An arginine sits on a strand near the C-terminus of our target, a sulfur carrier protein from Actinomycetota. Just after it come a proline, a valine and an isoleucine, placing a positive charge beside a greasy stretch of surface. The binder is a 126-residue nanobody. All complexes here are computer models, and the binding outcomes are predicted from them rather than measured.

Target: MKVRLRNPDRIVEVDGPAQVSDMLAQLDINPETVLVIHDNTLVTAKAMLPADAEVEIRPVISGGSHG

Starting nanobody: DVQLVESGGGLVQAGGSLRLSCAASGFTVSDDDMYWGRQAPGKGREWVSGIFSDGGRIAYASSVKGRFTISRDNAKNTLYLQMNNLKPEDTALYYCVKVEYDEDGYYDGGKPISYWGQGTQVTVSS

Predicted complex (target, then binder):
């Protein structure tokens, strides 16, 4: 699947199909710090993404440790 | 100073409608990613909708798609959420969020900076 990232604006490839949470883990992204957009929908961590998905990730909060 | 002030919450019967407002100051609402989020009692935060700085593209959570409409009025510098066909599960504290990026990367140490309103309570009775 193609994943559009911000800062810098770039496209990376991730093997799929995969859950949103697995895709984010492969990219080392904390799922609580971002929004994932697929097909104009804010998708949850449990959603399945097809192998040909085009997804966008937008950061929404600063990264930080969980307590 | 960035400020976000939500209003328009209240008690409404199931099937009813409400329009939430987020009055913004210290920035222009069209320049940043703007979001509505909500948090029900005893639950985690949930993203509801976003309107983005790149051409005003819009996304919704699947649970509200077709019922809720995000918009902005640049003349009033205000973000809106029109909520129709409200259900008891929509009961939550609703808050608007501004996310700021700089042109060379993350702002303030290379990370996005988010600003949160205090929220407005929406209660939907059955």
């Amino acid at each position: 699947m193609k994943v559009r990232l911000r800062n810098p604006d770039r496209i990376v490839e991730v093997d799929g199909p995969a859950q949103v949470s697995d895709m984010l883990a492969q990219l080392d992204i904390n799922p609580e710090t971002v929004l994932v957009i697929h097909d104009n929908t804010l998708v949850t961590a449990k959603a399945m993404l097809p192998a040909d998905a085009e997804v966008e990730i937008r950061p929404v909060i600063s990264g930080g440790s969980h307590g | 100073d960035v400020q976000l002030v939500e209003s328009g919450g209240g008690l409404v019967q199931a099937g009813g409608s409400l329009r939430l407002s987020c009055a913004a100051s210290g920035f222009t609402v069209s320049d940043d990613d703007m979001y509505w989020g909500r948090q029900a009692p005893g639950k985690g935060r949930e993203w509801v909708s976003g309107i983005f700085s790149d051409g005003g593209r819009i996304a919704y959570a699947s649970s509200v798609k077709g019922r809720f409409t995000i918009s902005r009025d640049n003349a009033k510098n205000t973000l809106y959420l029109q909520m129709n066909n409200l259900k008891p599960e929509d009961t939550a504290l609703y808050y608007c969020v501004k996310v700021e990026y700089d042109e060379d990367g993350y702002y303030d140490g290379g990370k996005p900076i988010s600003y949160w309103g205090q929220g407005t309570q929406v209660t939907v009775s059955s």

Numbering runs sequentially along each chain, without an antibody scheme. That arginine is the target's R58, and at the start it forms salt bridges with the nanobody's D33 and D54. Every mutation is in the nanobody, and each mutant is built on and compared with the template, the best design so far.

## Mutant 1: Across the CDRs

Briefly: D33P, G50L, Y106F and S114D, and binding?

Prediction: Impairs it greatly.

The model finds no reliable binding arrangement. Proline cannot replace the salt bridge from D33, in CDR1, to target R58, and S114D puts a charge where CDR3 rests on target I61. G50L adds bulk near target L42, while Y106F removes a hydroxyl beside target P59. Any of these could contribute.

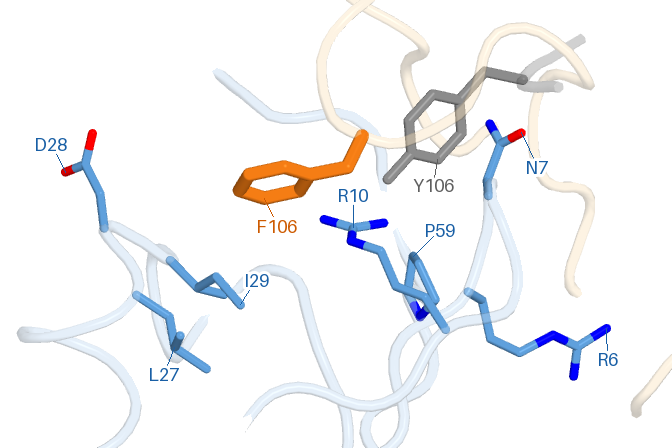
Y106F overlaid on the template's pose near target I29 and P59, with the old side chain gray, the new one orange and target residues blue. In every panel, a dashed line is a polar contact in that particular model; the text follows the consensus of the predictions, so the two can differ.

## Mutant 2: Aromatic rings

True or false: relative to the template, Y35G, F52I, Y106I and K111N are predicted to favor binding.

Prediction: False; they would strongly disfavor it.

Again, no dependable complex emerges. In the template, Y35 lies against target L35 and V60, F52 against target I37 and R58, and Y106 against target P59, while K111 has no regular partner. Removing these rings together probably costs too much packing.

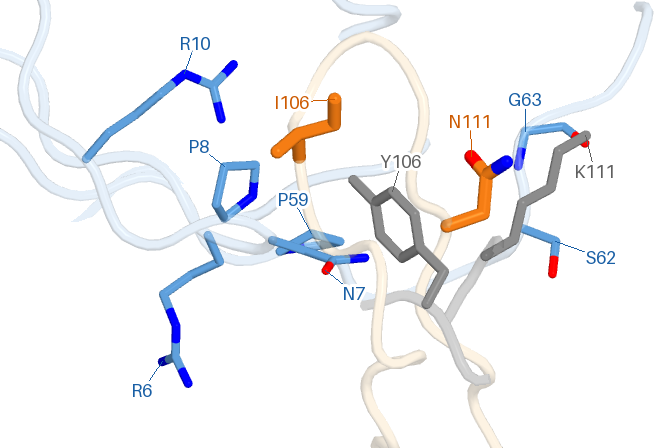
Y106I and K111N overlaid on the template's pose near target N7, P59 and S62.

## Mutant 3: CDR2 and CDR3

Does the I58K, G105S, P112V, I113T mutant weaken or strengthen the modeled association?

Prediction: Strengthens it.

In CDR3, P112 rests only on target P59. V112 extends this to target V60 and I61 and makes a backbone hydrogen bond to target S62, plausibly helped by a freer backbone. The other mutated positions remain marginal or out of contact, so valine is the likeliest contributor, though it is not tested alone. Y101 loses a hydrogen bond to target P59, and Y106 its packing there. This mutant becomes the template.

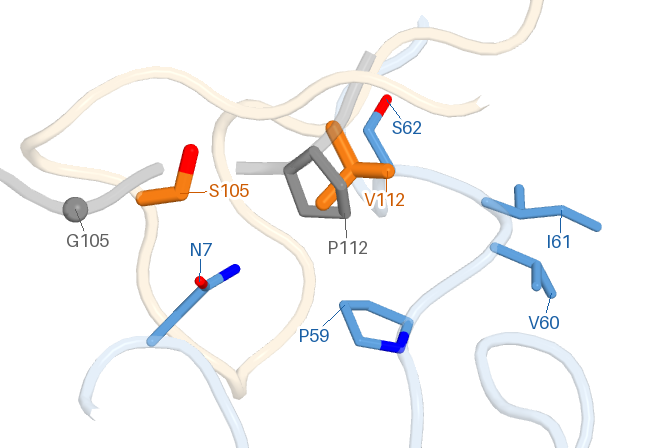
P112V and G105S with target N7, P59, V60, I61 and S62.

## Mutant 4: Positions 107 and 112

Briefly: Y107F and V112D, and binding?

Prediction: Impairs it.

The template's Y107, in CDR3, nestles against target I29, V34 and P59 and hydrogen-bonds to the backbone of target I57. Phenylalanine loses that bond and settles against target L5 and I29. D112 keeps only target I61, suggesting that a charge fits this nonpolar stretch poorly.

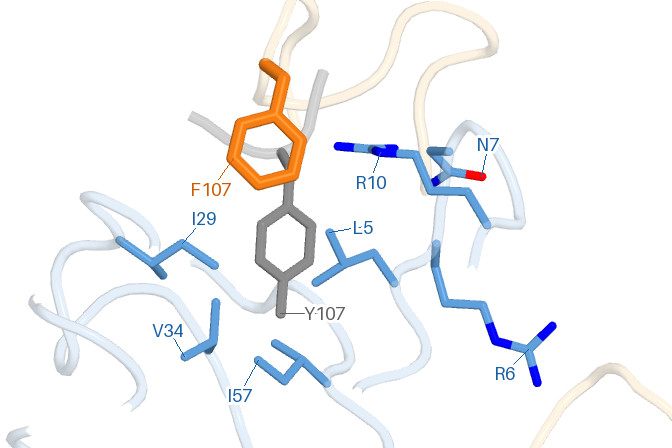
Y107F with target L5, I29, V34 and I57.

## Mutant 5: The end of CDR3

True or false: V112E with S114T is expected to favor binding.

Prediction: False; the pair would disfavor it.

E112 reaches target I61 and S62 and keeps the backbone bond, but lets go of target P59 and V60. T114 bonds to the target's V60 backbone just as serine does, and Y101 regains its bond to target P59. Lost packing at 112 is the more likely cost.

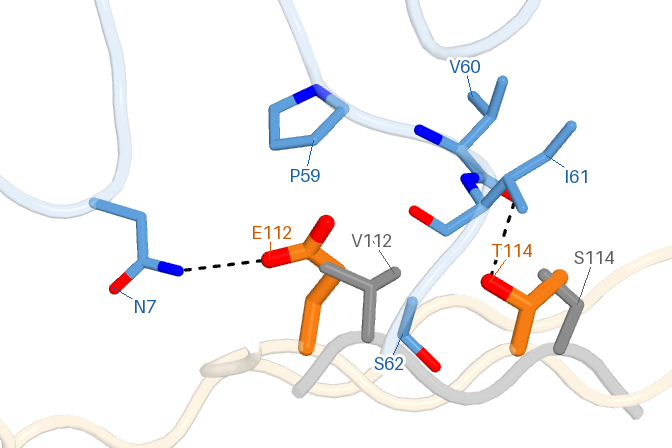
V112E and S114T with target P59, V60, I61 and S62.

## Mutant 6: Charge and prolines

Does the F52D, V99I, Y107P, V112P mutant weaken or strengthen the modeled association?

Prediction: Weakens it sharply.

D52, in CDR2, gains a salt bridge to target R58 but gives up target I37, and neighboring D54 loses its bridges to target R6 and R58. P107 makes none of tyrosine's contacts. I99 still meets target V60, and P112 keeps valine's packing without the bond to target S62. New polar contacts, including one from D33 to target R6, apparently cannot offset the losses.

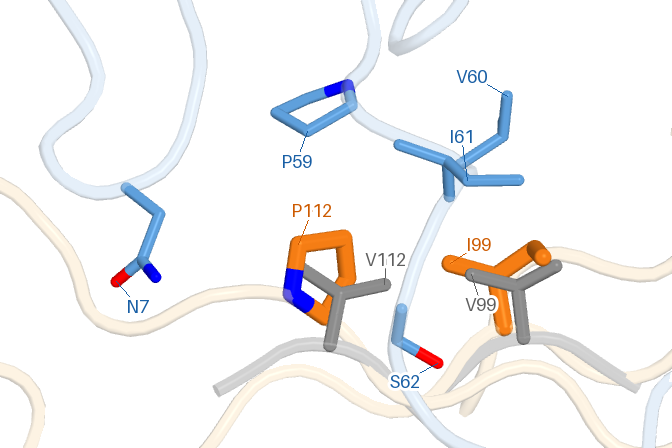
V112P and V99I with target P59, V60, I61 and S62.

## Mutant 7: Positions 54 and 114

Briefly: D54Y and S114G, and binding?

Prediction: Impairs it severely.

D54 pairs with target R6 and R58, whereas uncharged tyrosine merely grazes R6. G114 trades serine's bond to target V60 for backbone bonds to target G63 and S65. Leaving the arginines without this acid is a plausible cause, though the mutations cannot be separated.

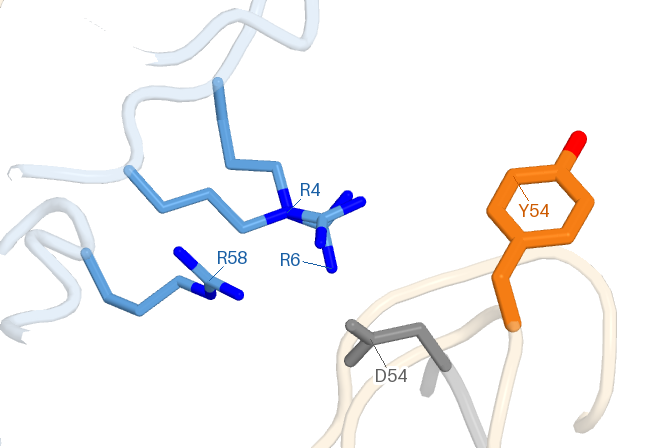
D54Y with target R4, R6 and R58.

## Mutant 8: CDR1 and beyond

True or false: D33Y, Y35P, A59G and S114I together are predicted to favor binding.

Prediction: False; they would heavily disfavor it.

No convincing complex forms. The mutations remove D33's charge beside target R58, Y35's ring over target L35 and V60, and the hydroxyl with which S114 bonds to target V60. Also gone is the A59 methyl, which tucks against target I37, N40 and L42.

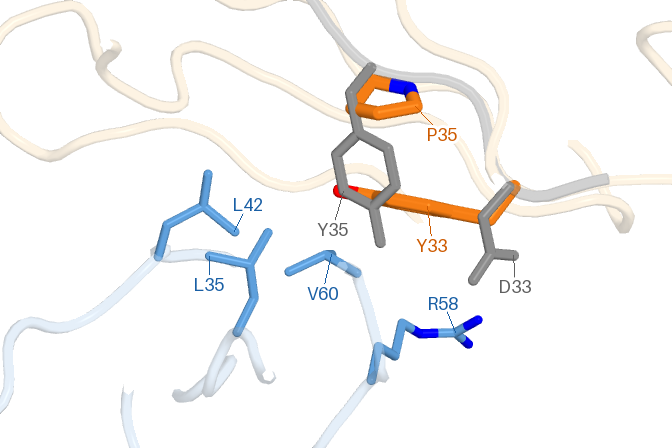
D33Y and Y35P overlaid on the template's pose near target L35, R58 and V60.

## Mutant 9: Changing sizes

Does the Y35N, Y107V, G110Q, V112L mutant weaken or strengthen the modeled association?

Prediction: Weakens it greatly.

The model cannot place this nanobody reliably. N35 and V107 are smaller than the tyrosines that cover target L35 and I29, respectively, which may leave gaps. Leucine enlarges the side chain on target P59 to I61, and Q110 replaces a flexible glycine with no lasting contact.

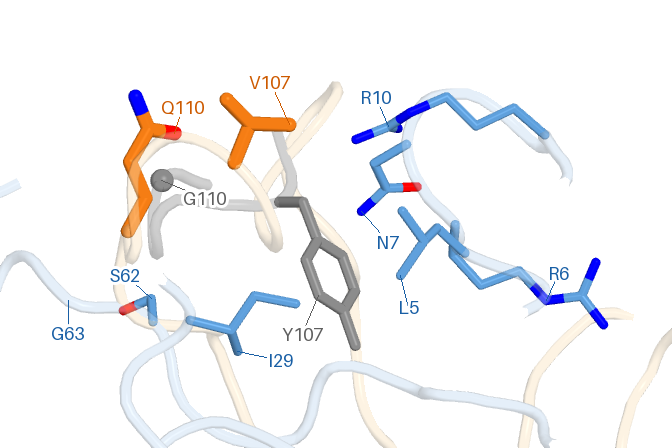
Y107V and G110Q overlaid on the template's pose near target I29, S62 and G63.

## Mutant 10: Glycine and methionine

Briefly: D54G and S105M, and binding?

Prediction: Impairs it.

Glycine drops the salt bridges to target R6 and R58. M105 gains a backbone hydrogen bond to target N7, which serine only brushes, but this seems insufficient. Like mutant 7, this points to a need for negative charge at 54.

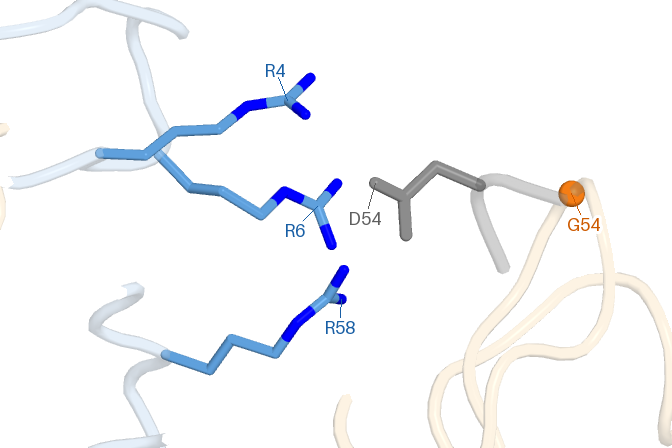
D54G with target R4, R6 and R58.

## Mutant 11: Acids in CDR3

True or false: E103D with D108P is expected to favor binding.

Prediction: True.

Neither original acid holds a steady contact, and D103 stays free. P108, however, leans on target I29, and its ring may also stiffen the loop. S105 gains a backbone bond to target N7 while V112 loses its bond to target S62. The pair is carried into the template.

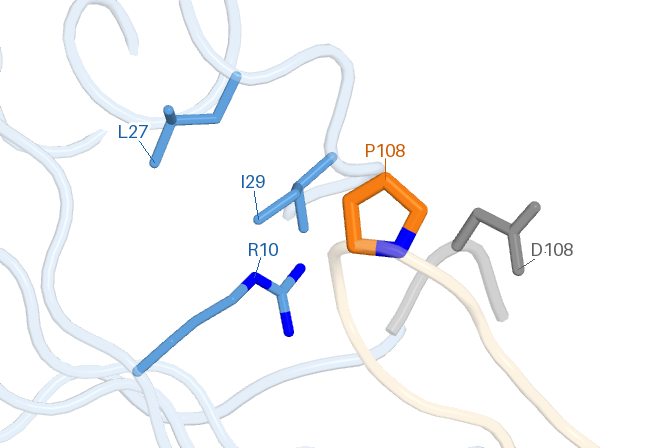
D108P with target R10, L27 and I29, the earlier nanobody overlaid on the new pose.

## Mutant 12: Positions 33 and 114

Does the D33G, S114Q mutant weaken or strengthen the modeled association?

Prediction: Weakens it drastically.

No trustworthy complex results. Glycine removes the salt bridge to target R58, and glutamine may be too long to copy S114, which now bonds to the target's I61 backbone. Every D33 replacement so far has ended this way, though always alongside a change at 114.

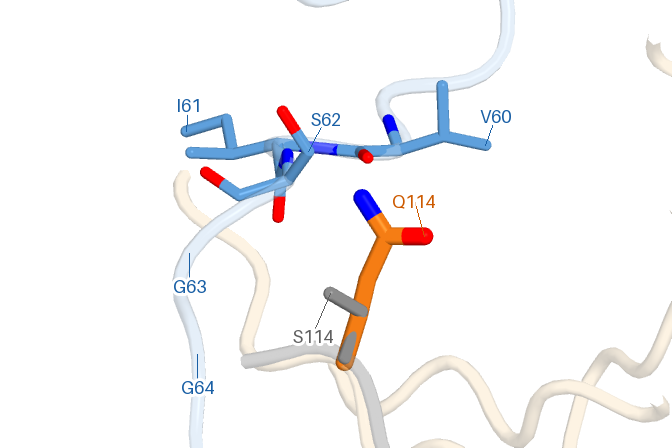
S114Q overlaid on the template's pose near target V60, I61 and S62.

## Mutant 13: Added bulk

Briefly: G110I and V112W, and binding?

Prediction: Impairs it greatly.

Despite its size, W112 covers target P59 and I61 but misses V60. I110 loses glycine's faint contact with target P59. S105 also releases target N7 and P108 leaves target I29, suggesting that the bulk displaces the loop.

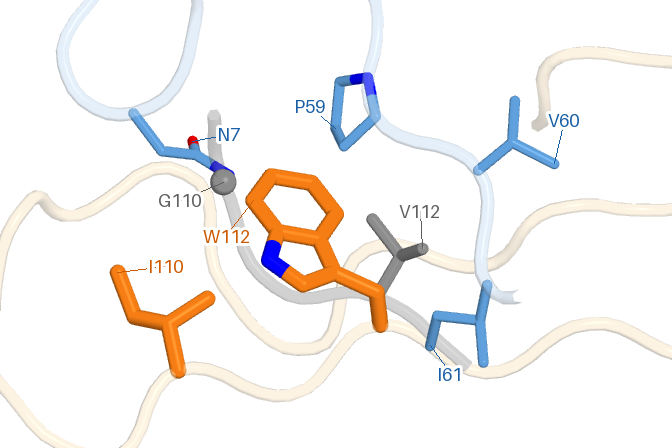
V112W and G110I with target N7, P59, V60 and I61.

## Mutant 14: Positions 52 and 111

True or false: F52P with K111I is predicted to favor binding.

Prediction: False; the pair would disfavor it.

Proline still meets target R58 but, like aspartate earlier, loses target I37. I111 is as detached as lysine. Nearby, the nanobody's R57 and K58 pick up target N40, while D54 comes close to the like-charged target D9. Phenylalanine's reach probably matters.

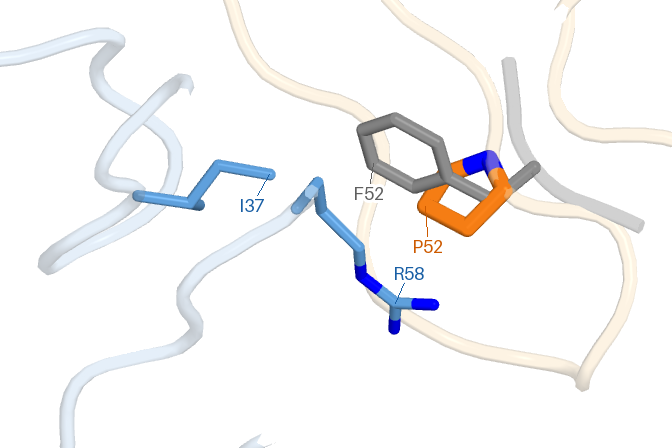
F52P with target I37 and R58.

## Mutant 15: Small polar side chains

Does the K111N, S114T mutant weaken or strengthen the modeled association?

Prediction: Strengthens it.

Where lysine has no partner, N111 makes a backbone hydrogen bond to target N7 and bonds to the target's G63 backbone. At 114, the backbone partner shifts from target I61 to V60. Y107 gains bonds to target N30 and T33, although S105 and Y106 release target N7 and P8. Both mutations appeared earlier in poorer mutants, so context seems to matter. They now join the template.

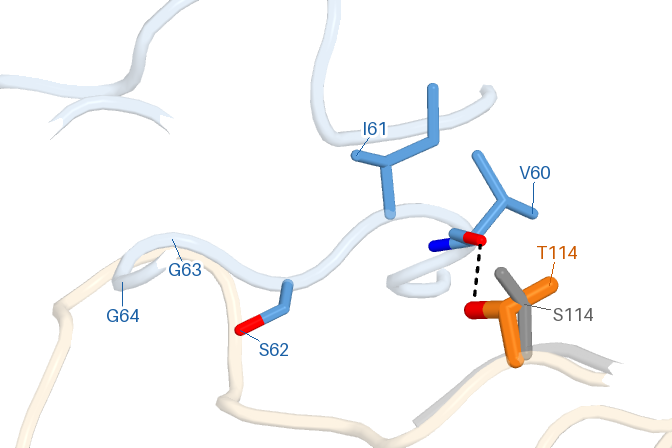
S114T with target V60, I61 and S62.

## Mutant 16: Related rings

Briefly: Y35F and Y101H, and binding?

Prediction: Impairs it severely.

F35 preserves the packing on target L35 and V60. In CDR3, Y101 spans target R6, N7 and P59, while the smaller histidine keeps P59, hydrogen-bonds to N7 and loses R6. D102 and Y107 drop their bonds to target N7 and N30, respectively. The contacts implicate histidine, but Y35's missing hydroxyl could also matter.

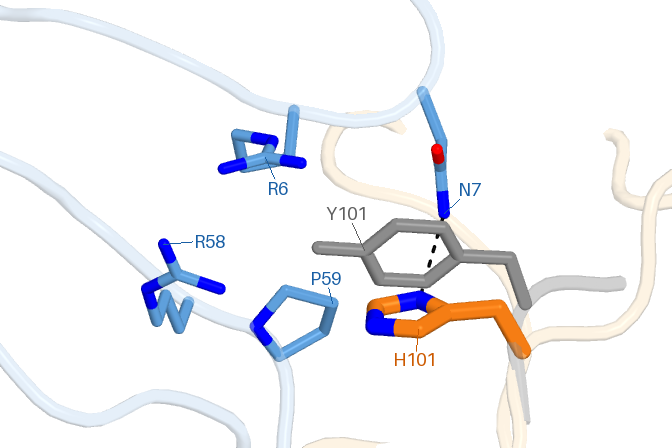
Y101H with target R6, N7, R58 and P59.

## Mutant 17: Positions 107 and 111

True or false: Y107D with N111P is expected to favor binding.

Prediction: False; the pair would disfavor it.

Y107 lies against target I29, T33 and G63 and bonds to N30 and T33; aspartate keeps none of this. P111, lacking both a backbone NH and a side-chain amide, only skims target N7 and S62. P108 also loses its backbone bond to target R10.

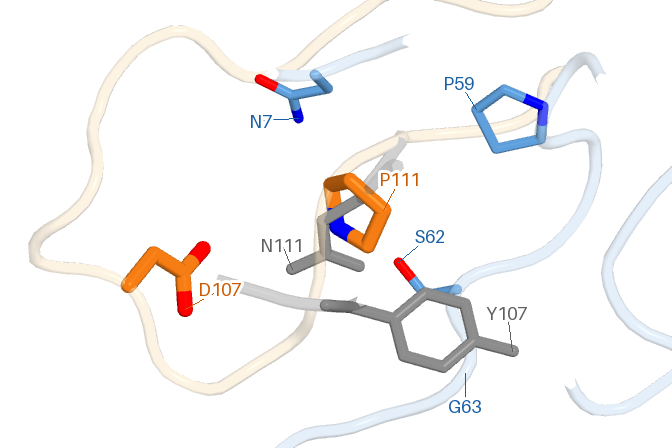
Y107D and N111P with target N7, S62 and G63, the earlier nanobody overlaid on the new pose.

## What this target wants

The best design is mutant 15, carrying I58K, E103D, G105S, D108P, K111N, V112 in place of proline, I113T and S114T. It is predicted to bind far better than the starting nanobody, with a confidently modeled interface.

Final nanobody: DVQLVESGGGLVQAGGSLRLSCAASGFTVSDDDMYWGRQAPGKGREWVSGIFSDGGRKAYASSVKGRFTISRDNAKNTLYLQMNNLKPEDTALYYCVKVEYDDDSYYPGGNVTTYWGQGTQVTVSS

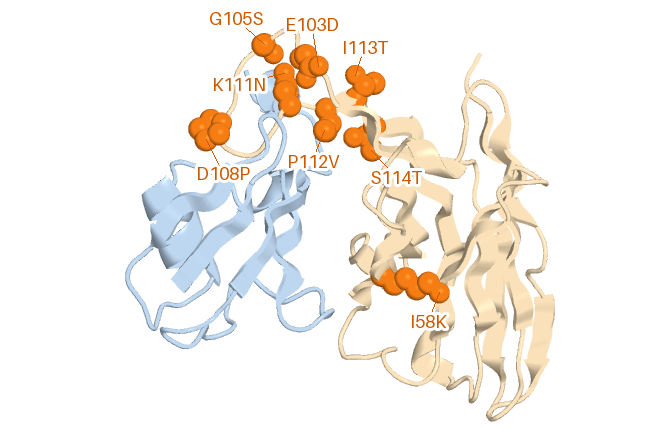
The final complex, with the target pale blue, the nanobody pale orange and side chains that differ from the start as orange spheres.

The predictions favor acids at nanobody positions 33 and 54, facing target R58 and R6. They favor aromatic packing too: Y35 on target L35 and V60, F52 on target I37 and R58, Y101 across target R6, N7 and P59, and Y107 on target I29 and T33, where it also hydrogen-bonds. Framework contacts persist from the start, with W47 on target L35 and V60, and the Y60 backbone bonded to target N40 and L42.

In CDR3, the models prefer a compact valine at 112 on target P59 to I61, proline at 108 against target I29, and small polar residues at 111 and 114 that reach the target's backbone. Since mutations always came in groups, each preference is an inference. On that evidence, avoid removing the acids at 33 and 54, shrinking the contacting rings, or putting charge or extra bulk at 112.